# Shaping an antibody against a GIY-YIG nuclease family protein

The target is a GIY-YIG nuclease family protein from Bacteroidota.

Target sequence: MNSPLPYCVYILFSEKDYLLYIGFTANLKKRIETHNAGGNKSTAYRRPLQLIFCEYYIFEQDARKREKYFKTTMGKKAIKLMLAGTLEKLGYKSFQTIKLSILHEDE

Starting antibody Fv, numbered sequentially along each chain: VH: EVQLVESGGGLVQPGGSLRLSCAASGFSIRRYAIHWVRQAPGKGLEWVARISLSEGTTRYADSVKGRFTISADTSKNTAYLQMNSLRAEDTAVYYCAREGPSVVGVPTGFEYWGQGTLVTVSS VL: DIQMTQSPSSLSASVGDRVTITCRASQDIQIFLFDALAWYQQKPGKAPKLLIYWASSLQSGVPSRFSGSGSGTDFTLTISSLQPEDFATYYCQQSASGVYTFGQGTKVEIK

No experiment backs these structures or binding outcomes; all are computed predictions.

## Tryptophan in place of heavy-chain Tyr32, serine in place of heavy-chain Glu55

Tyr32, in CDR-H1, grazes the target's Pro48, while Glu55, in CDR-H2, makes no steady contact. Would you expect tryptophan and serine here to help the antibody engage the target?

Yes, they are predicted to help, and this mutant becomes the working design. Neither new residue holds a steady target contact, so the contacts leave the gain unexplained.

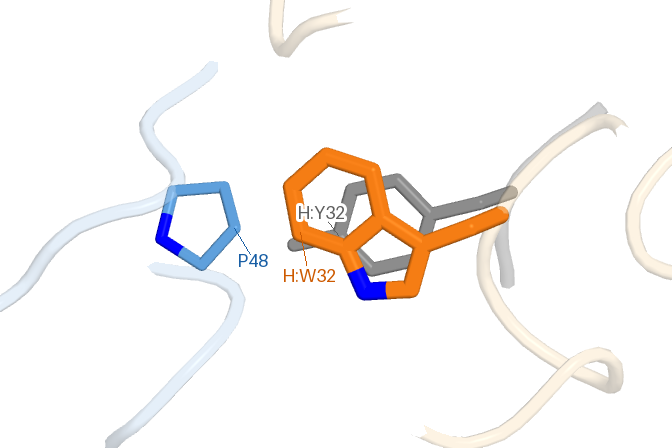
Tryptophan in place of heavy-chain Tyr32 near target Pro48, with the old side chain gray, the new one orange and the target's residues blue. The close-ups each come from a single predicted structure, whose polar contacts are dashed; the discussion ignores those that don't recur across predictions.

## Isoleucine in place of light-chain Gln30, aspartate in place of light-chain Phe34

In CDR-L1, Gln30 brushes the target's Met1, and Phe34 rests against Lys29, Ile32 and Glu33 of a target helix. With isoleucine and aspartate here, would the complex be more or less stable?

Far less stable, the prediction says, so the working design stays. No reliable binding arrangement emerges. Aspartate plausibly strips away nonpolar cover and brings negative charge near the target's Glu33, though isoleucine may contribute.

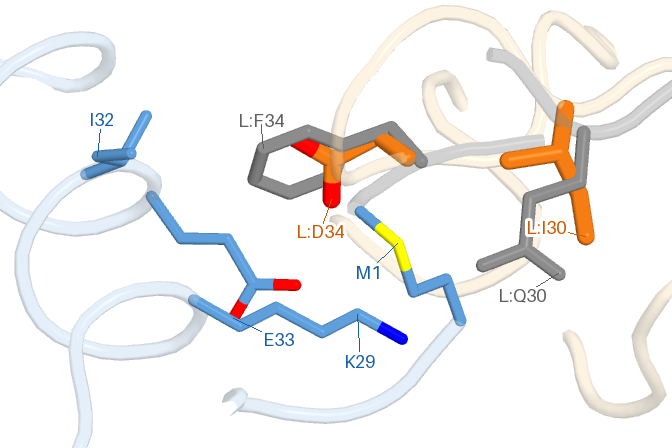
Light-chain Asp34 and Ile30, overlaid on the earlier pose, with target Met1, Lys29, Ile32 and Glu33.

## Valine in place of light-chain Trp54

Trp54, in CDR-L2, lies against the target's Ile32, Glu33 and Asn36. Does binding go up, go down or stay flat with valine?

Predicted binding goes sharply down, and the replacement is dropped. The mutant cannot be placed confidently on the target. Valine is also hydrophobic, but probably too small to span the helix surface that tryptophan covers.

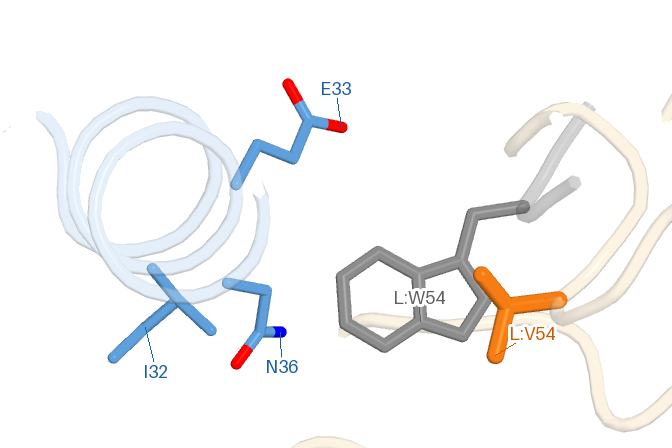
Valine in place of light-chain Trp54, with target Ile32, Glu33 and Asn36.

## Aspartate in place of light-chain Phe34, asparagine in place of light-chain Ser57

Phe34 covers the target's Lys29, Ile32 and Glu33, and Ser57, in CDR-L2, hydrogen-bonds to that glutamate. Is this mutant a stronger binder than the working design, or a weaker one?

A much weaker one in the model, and it is set aside. Its position on the target is uncertain. Both mutants carrying Asp34 fare badly, which suggests the lost ring matters, though neither isolates it.

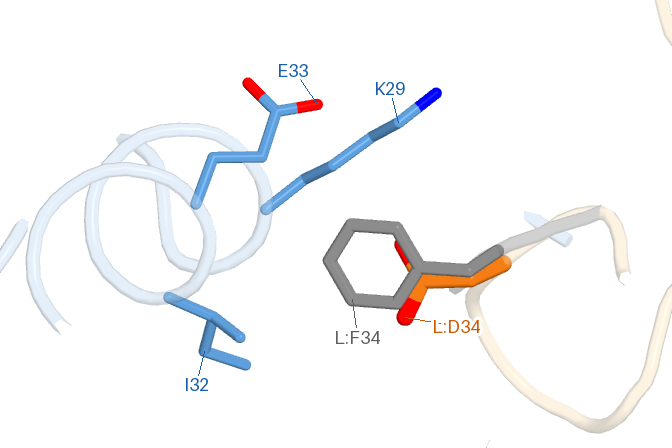
Light-chain Asp34, overlaid on the earlier pose, with target Lys29, Ile32 and Glu33.

## Leucine in place of heavy-chain Gly105, glutamate in place of light-chain Gln30

Gly105, in CDR-H3, has no steady target contact, and Gln30 only skims the target's Met1. Should leucine and glutamate improve engagement?

No, predicted engagement seems unaffected, and the working design stands. Leu105 just reaches the target's Gln50, while Glu30 has no steady partner. Light-chain Ser57 loses its hydrogen bond to target Glu33, suggesting that bond is dispensable.

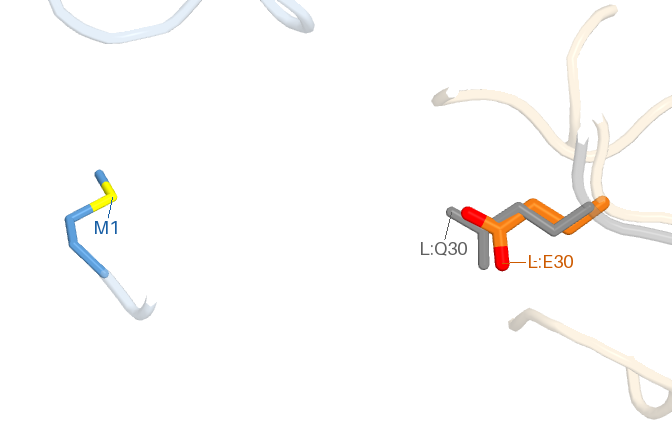
Glutamate in place of light-chain Gln30, with target Met1.

## Isoleucine in place of heavy-chain Val104

Val104, in CDR-H3, nestles against the target's helical Ile32 and strand residue Leu51. If isoleucine went in, would the complex gain or lose stability?

It is predicted to lose stability, so valine stays. Isoleucine touches the same two residues, but light-chain Phe32 no longer packs against target Leu51. The extra carbon may crowd a hydrophobic patch that both chains share.

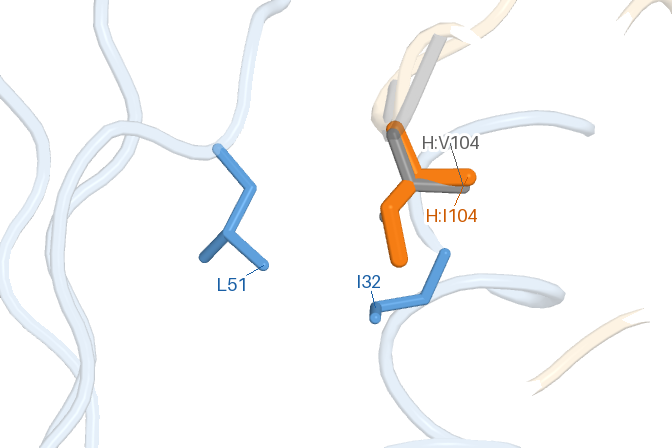
Isoleucine in place of heavy-chain Val104, with target Ile32 and Leu51.

## Leucine in place of heavy-chain Val103, tryptophan in place of light-chain Tyr53

Val103, in CDR-H3, sits against the target's Ile32, Asn36, Leu49 and Gln50, and its backbone hydrogen-bonds to Asn36 and to the Leu51 backbone. Tyr53, a framework residue, grazes target Asn36 and Ala37. Up, down or flat: where does binding go?

Roughly flat, as computed, and neither replacement is kept. Leu103 retains both hydrogen bonds but trades target Ile32 and Gln50 for Leu12 and His35. Trp53 leans on Asn36 and Ala37, while light-chain Ser57 releases target Glu33. Gains and losses may cancel.

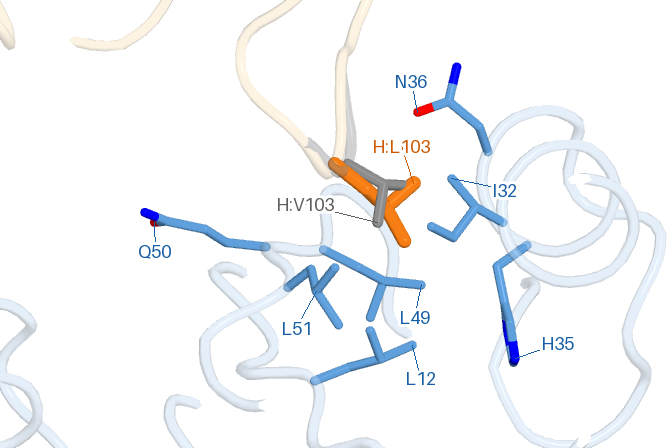
Leucine in place of heavy-chain Val103, among target residues including Leu12, Ile32, His35, Asn36 and Leu51.

## Proline in place of heavy-chain Ser102

Ser102, in CDR-H3, only lightly touches the target's Asn36 and Leu49. Which better describes the proline mutant, a stronger binder or a weaker one?

A far weaker one by prediction, and serine remains. Pro102 brushes target Gln50, and heavy-chain Arg31 gains a salt bridge to target Glu15. However, heavy-chain Pro101 and Val103 lose their backbone hydrogen bonds to target Asn36, and Val103 stops packing against it. Proline probably bends the loop away from these bonds.

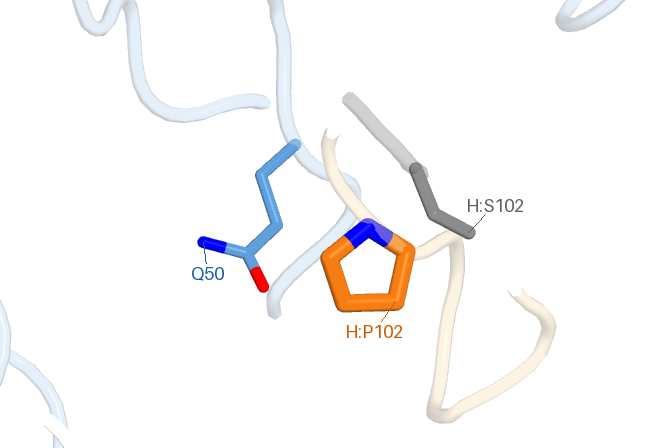
Proline in place of heavy-chain Ser102 near target Gln50, with the old binder overlaid on the new pose.

## Leucine in place of light-chain Phe34, arginine in place of light-chain Ser57

Phe34 meets the target's Lys29, Ile32 and Glu33, and Ser57 hydrogen-bonds to Glu33. Would you expect leucine and arginine to help?

No, they should hinder engagement severely, the model indicates, and both are discarded. No dependable pose appears. Leucine preserves hydrophobicity, so the flat ring itself may matter, although bulky arginine could also be responsible.

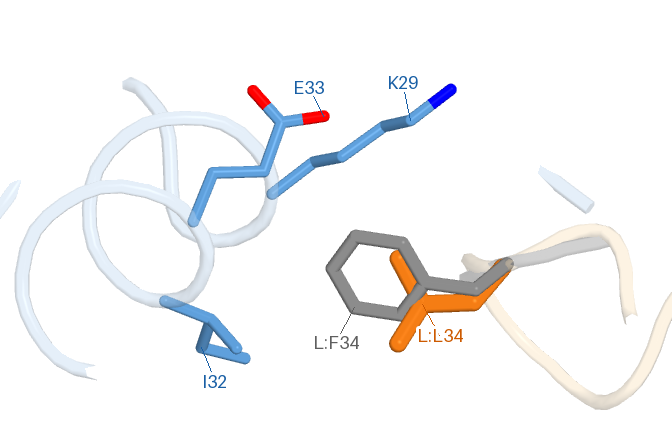
Light-chain Leu34, overlaid on the earlier pose, with target Lys29, Ile32 and Glu33.

## Leucine in place of heavy-chain Ser102, glutamine in place of heavy-chain Val103

Ser102 skims the target's Asn36 and Leu49, while Val103 packs between helix and strand, its backbone bonded to target Asn36 and Leu51. Would leucine and glutamine make the complex more or less stable?

Much less stable in the prediction, so the working design holds. Leu102 grazes target Gln50. Gln103 still bonds to Asn36 and Leu51 and packs against Asn36 and Leu49, but leaves Ile32. Light-chain Tyr53 gains packing on target Asn36, while heavy-chain Pro101 loses its bond there. A shifted loop, or a polar group in a greasy site, could explain the drop.

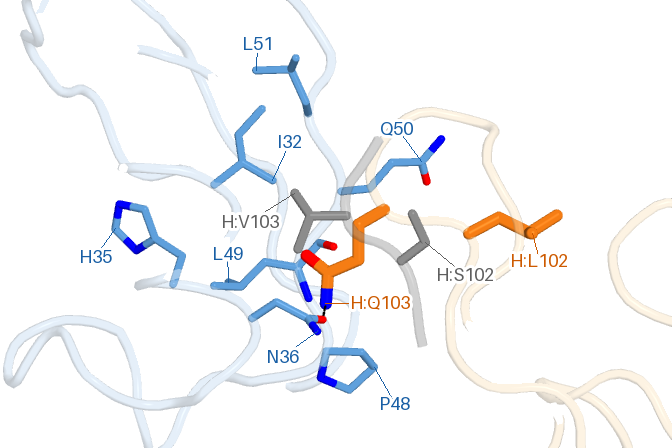
Heavy-chain Gln103 and Leu102, among target residues including Ile32, Asn36, Leu49, Gln50 and Leu51.

## Phenylalanine in place of heavy-chain Trp32

Trp32 has no steady target contact in the working design. Does phenylalanine send binding up or down, or leave it flat?

Modelled binding stays about flat, and tryptophan is retained. Phenylalanine also finds no steady partner, so ring size seems to matter little here.

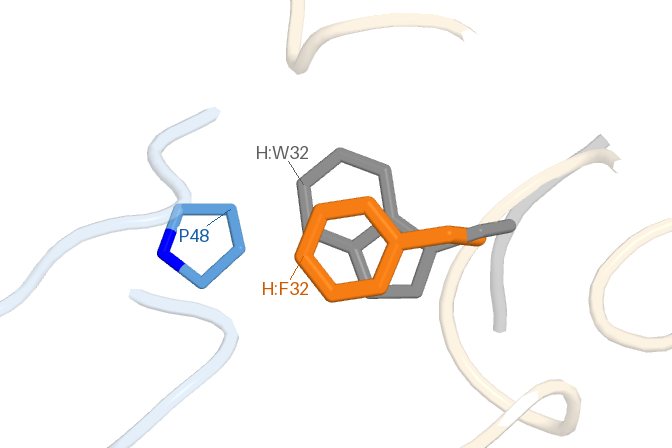
Phenylalanine in place of heavy-chain Trp32, with target Pro48.

## Alanine in place of heavy-chain Ser102, tryptophan in place of light-chain Tyr53

Ser102 brushes the target's Asn36 and Leu49, and Tyr53 its Asn36 and Ala37. Does this pair of replacements make a stronger binder or a weaker one?

A far weaker one is predicted, and it goes no further. Ala102 makes a backbone hydrogen bond to target Asn36, Trp53 covers target Glu33, Asn36 and Ala37, and light-chain Ser57 loses its bond to Glu33. These contacts hardly explain the drop. Since Trp53 is tolerated alongside heavy-chain Leu103, suspicion falls on losing serine, whose hydroxyl may support the loop's shape.

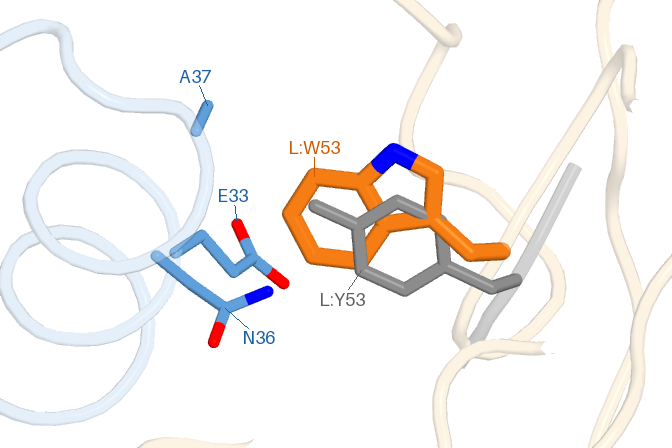
Tryptophan in place of light-chain Tyr53, with target Glu33, Asn36 and Ala37.

## Arginine in place of light-chain Ile31, tryptophan in place of light-chain Phe32

In CDR-L1, Ile31 lacks a steady contact, and Phe32 rests on the target's Leu51. Should arginine and tryptophan help the antibody engage?

Yes, the prediction improves, and this mutant becomes the working design. Arg31 has no steady partner, but Trp32 reaches target Leu28 and Ile32 as well as Leu51, while heavy-chain Val103 loses its packing against target Leu49. The larger ring plausibly covers more of the hydrophobic patch, though its effect cannot be separated from arginine's.

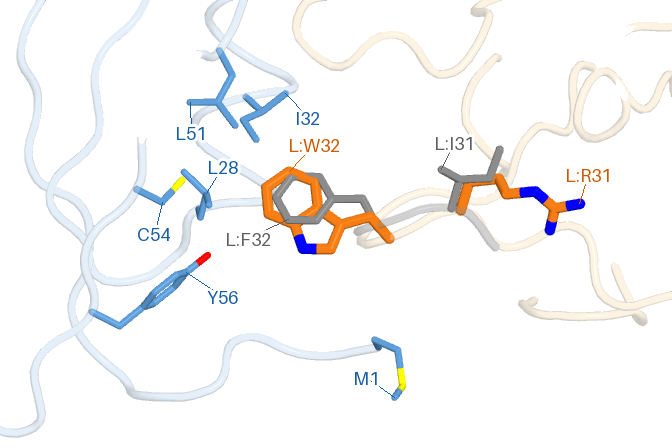
Light-chain Trp32 and Arg31, with target residues including Leu28, Ile32 and Leu51.

## Proline in place of heavy-chain Gly105

Gly105 follows the two CDR-H3 valines and makes no steady target contact. If proline went in, would the complex be more or less stable?

More stable, as modelled, and proline joins the working design. It makes no steady contact either. Exchanging flexible glycine for a constrained ring may hold the loop nearer its bound shape.

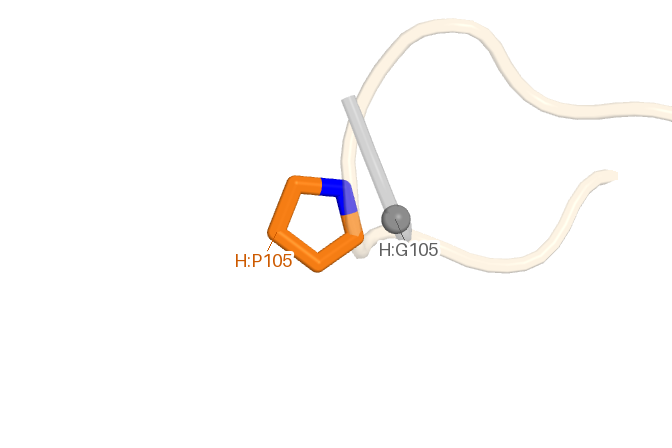
Proline in place of heavy-chain Gly105, with no target residue close enough to draw.

## Isoleucine in place of heavy-chain Pro101, glutamate in place of light-chain Tyr53

The backbone of Pro101, in CDR-H3, hydrogen-bonds to the target's Asn36, and Tyr53 now bonds to that residue too. Up, down or flat: what happens to binding?

Predicted binding falls steeply, and neither replacement is adopted. Both new residues still bond to Asn36, so the contacts offer no explanation. A looser loop, or added negative charge near target Glu33, might be responsible.

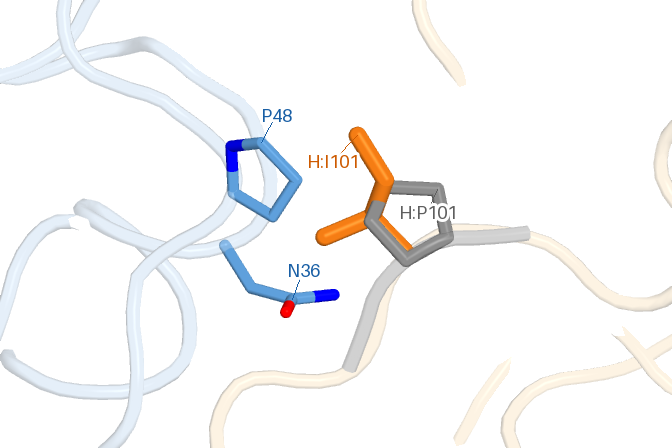
Isoleucine in place of heavy-chain Pro101, with target Asn36 and Pro48.

## The resulting design and what the target favors

The best design carries heavy-chain Trp32, Ser55 and Pro105 with light-chain Arg31 and Trp32. It is predicted to bind far better than the start, through a confidently modelled interface.

Final sequence: VH: EVQLVESGGGLVQPGGSLRLSCAASGFSIRRWAIHWVRQAPGKGLEWVARISLSSGTTRYADSVKGRFTISADTSKNTAYLQMNSLRAEDTAVYYCAREGPSVVPVPTGFEYWGQGTLVTVSS VL: DIQMTQSPSSLSASVGDRVTITCRASQDIQRWLFDALAWYQQKPGKAPKLLIYWASSLQSGVPSRFSGSGSGTDFTLTISSLQPEDFATYYCQQSASGVYTFGQGTKVEIK

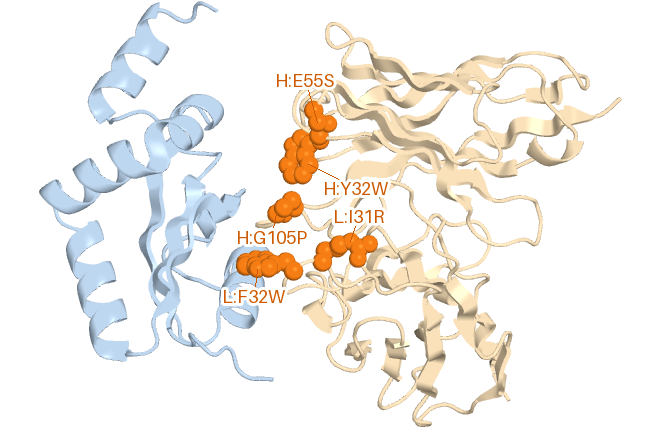
The whole final complex, with the target pale blue, the binder pale orange and side chains that differ from the start as orange spheres.

The predictions favor nonpolar cover over the target's Leu28, Ile32 and Leu51. Heavy-chain Val103 and Val104 fit against Ile32 and Leu51, with leucine apparently tolerated at 103 but isoleucine disfavored at 104. The light chain supplies broad rings, Trp32, Phe34 and Trp54, which together with its Leu33 cover the target helix from Leu28 to Asn36.

They also favor a CDR-H3 shaped to hydrogen-bond through its backbone to target Asn36 and Leu51, with Pro101, Ser102 and Pro105 around the valines. Light-chain Tyr53 adds another bond to Asn36. At the edge of the final model, heavy-chain Arg31 bonds to target Tyr18, and heavy-chain Trp32 rests on Pro48.

The changes to avoid, by these predictions, are shrinking light-chain Trp54 and putting proline at heavy-chain 102. On evidence from paired replacements, the same caution extends to other changes at heavy-chain 101 and 102, glutamine at heavy-chain 103, loss of the ring at light-chain 34, and acidic side chains facing the target helix.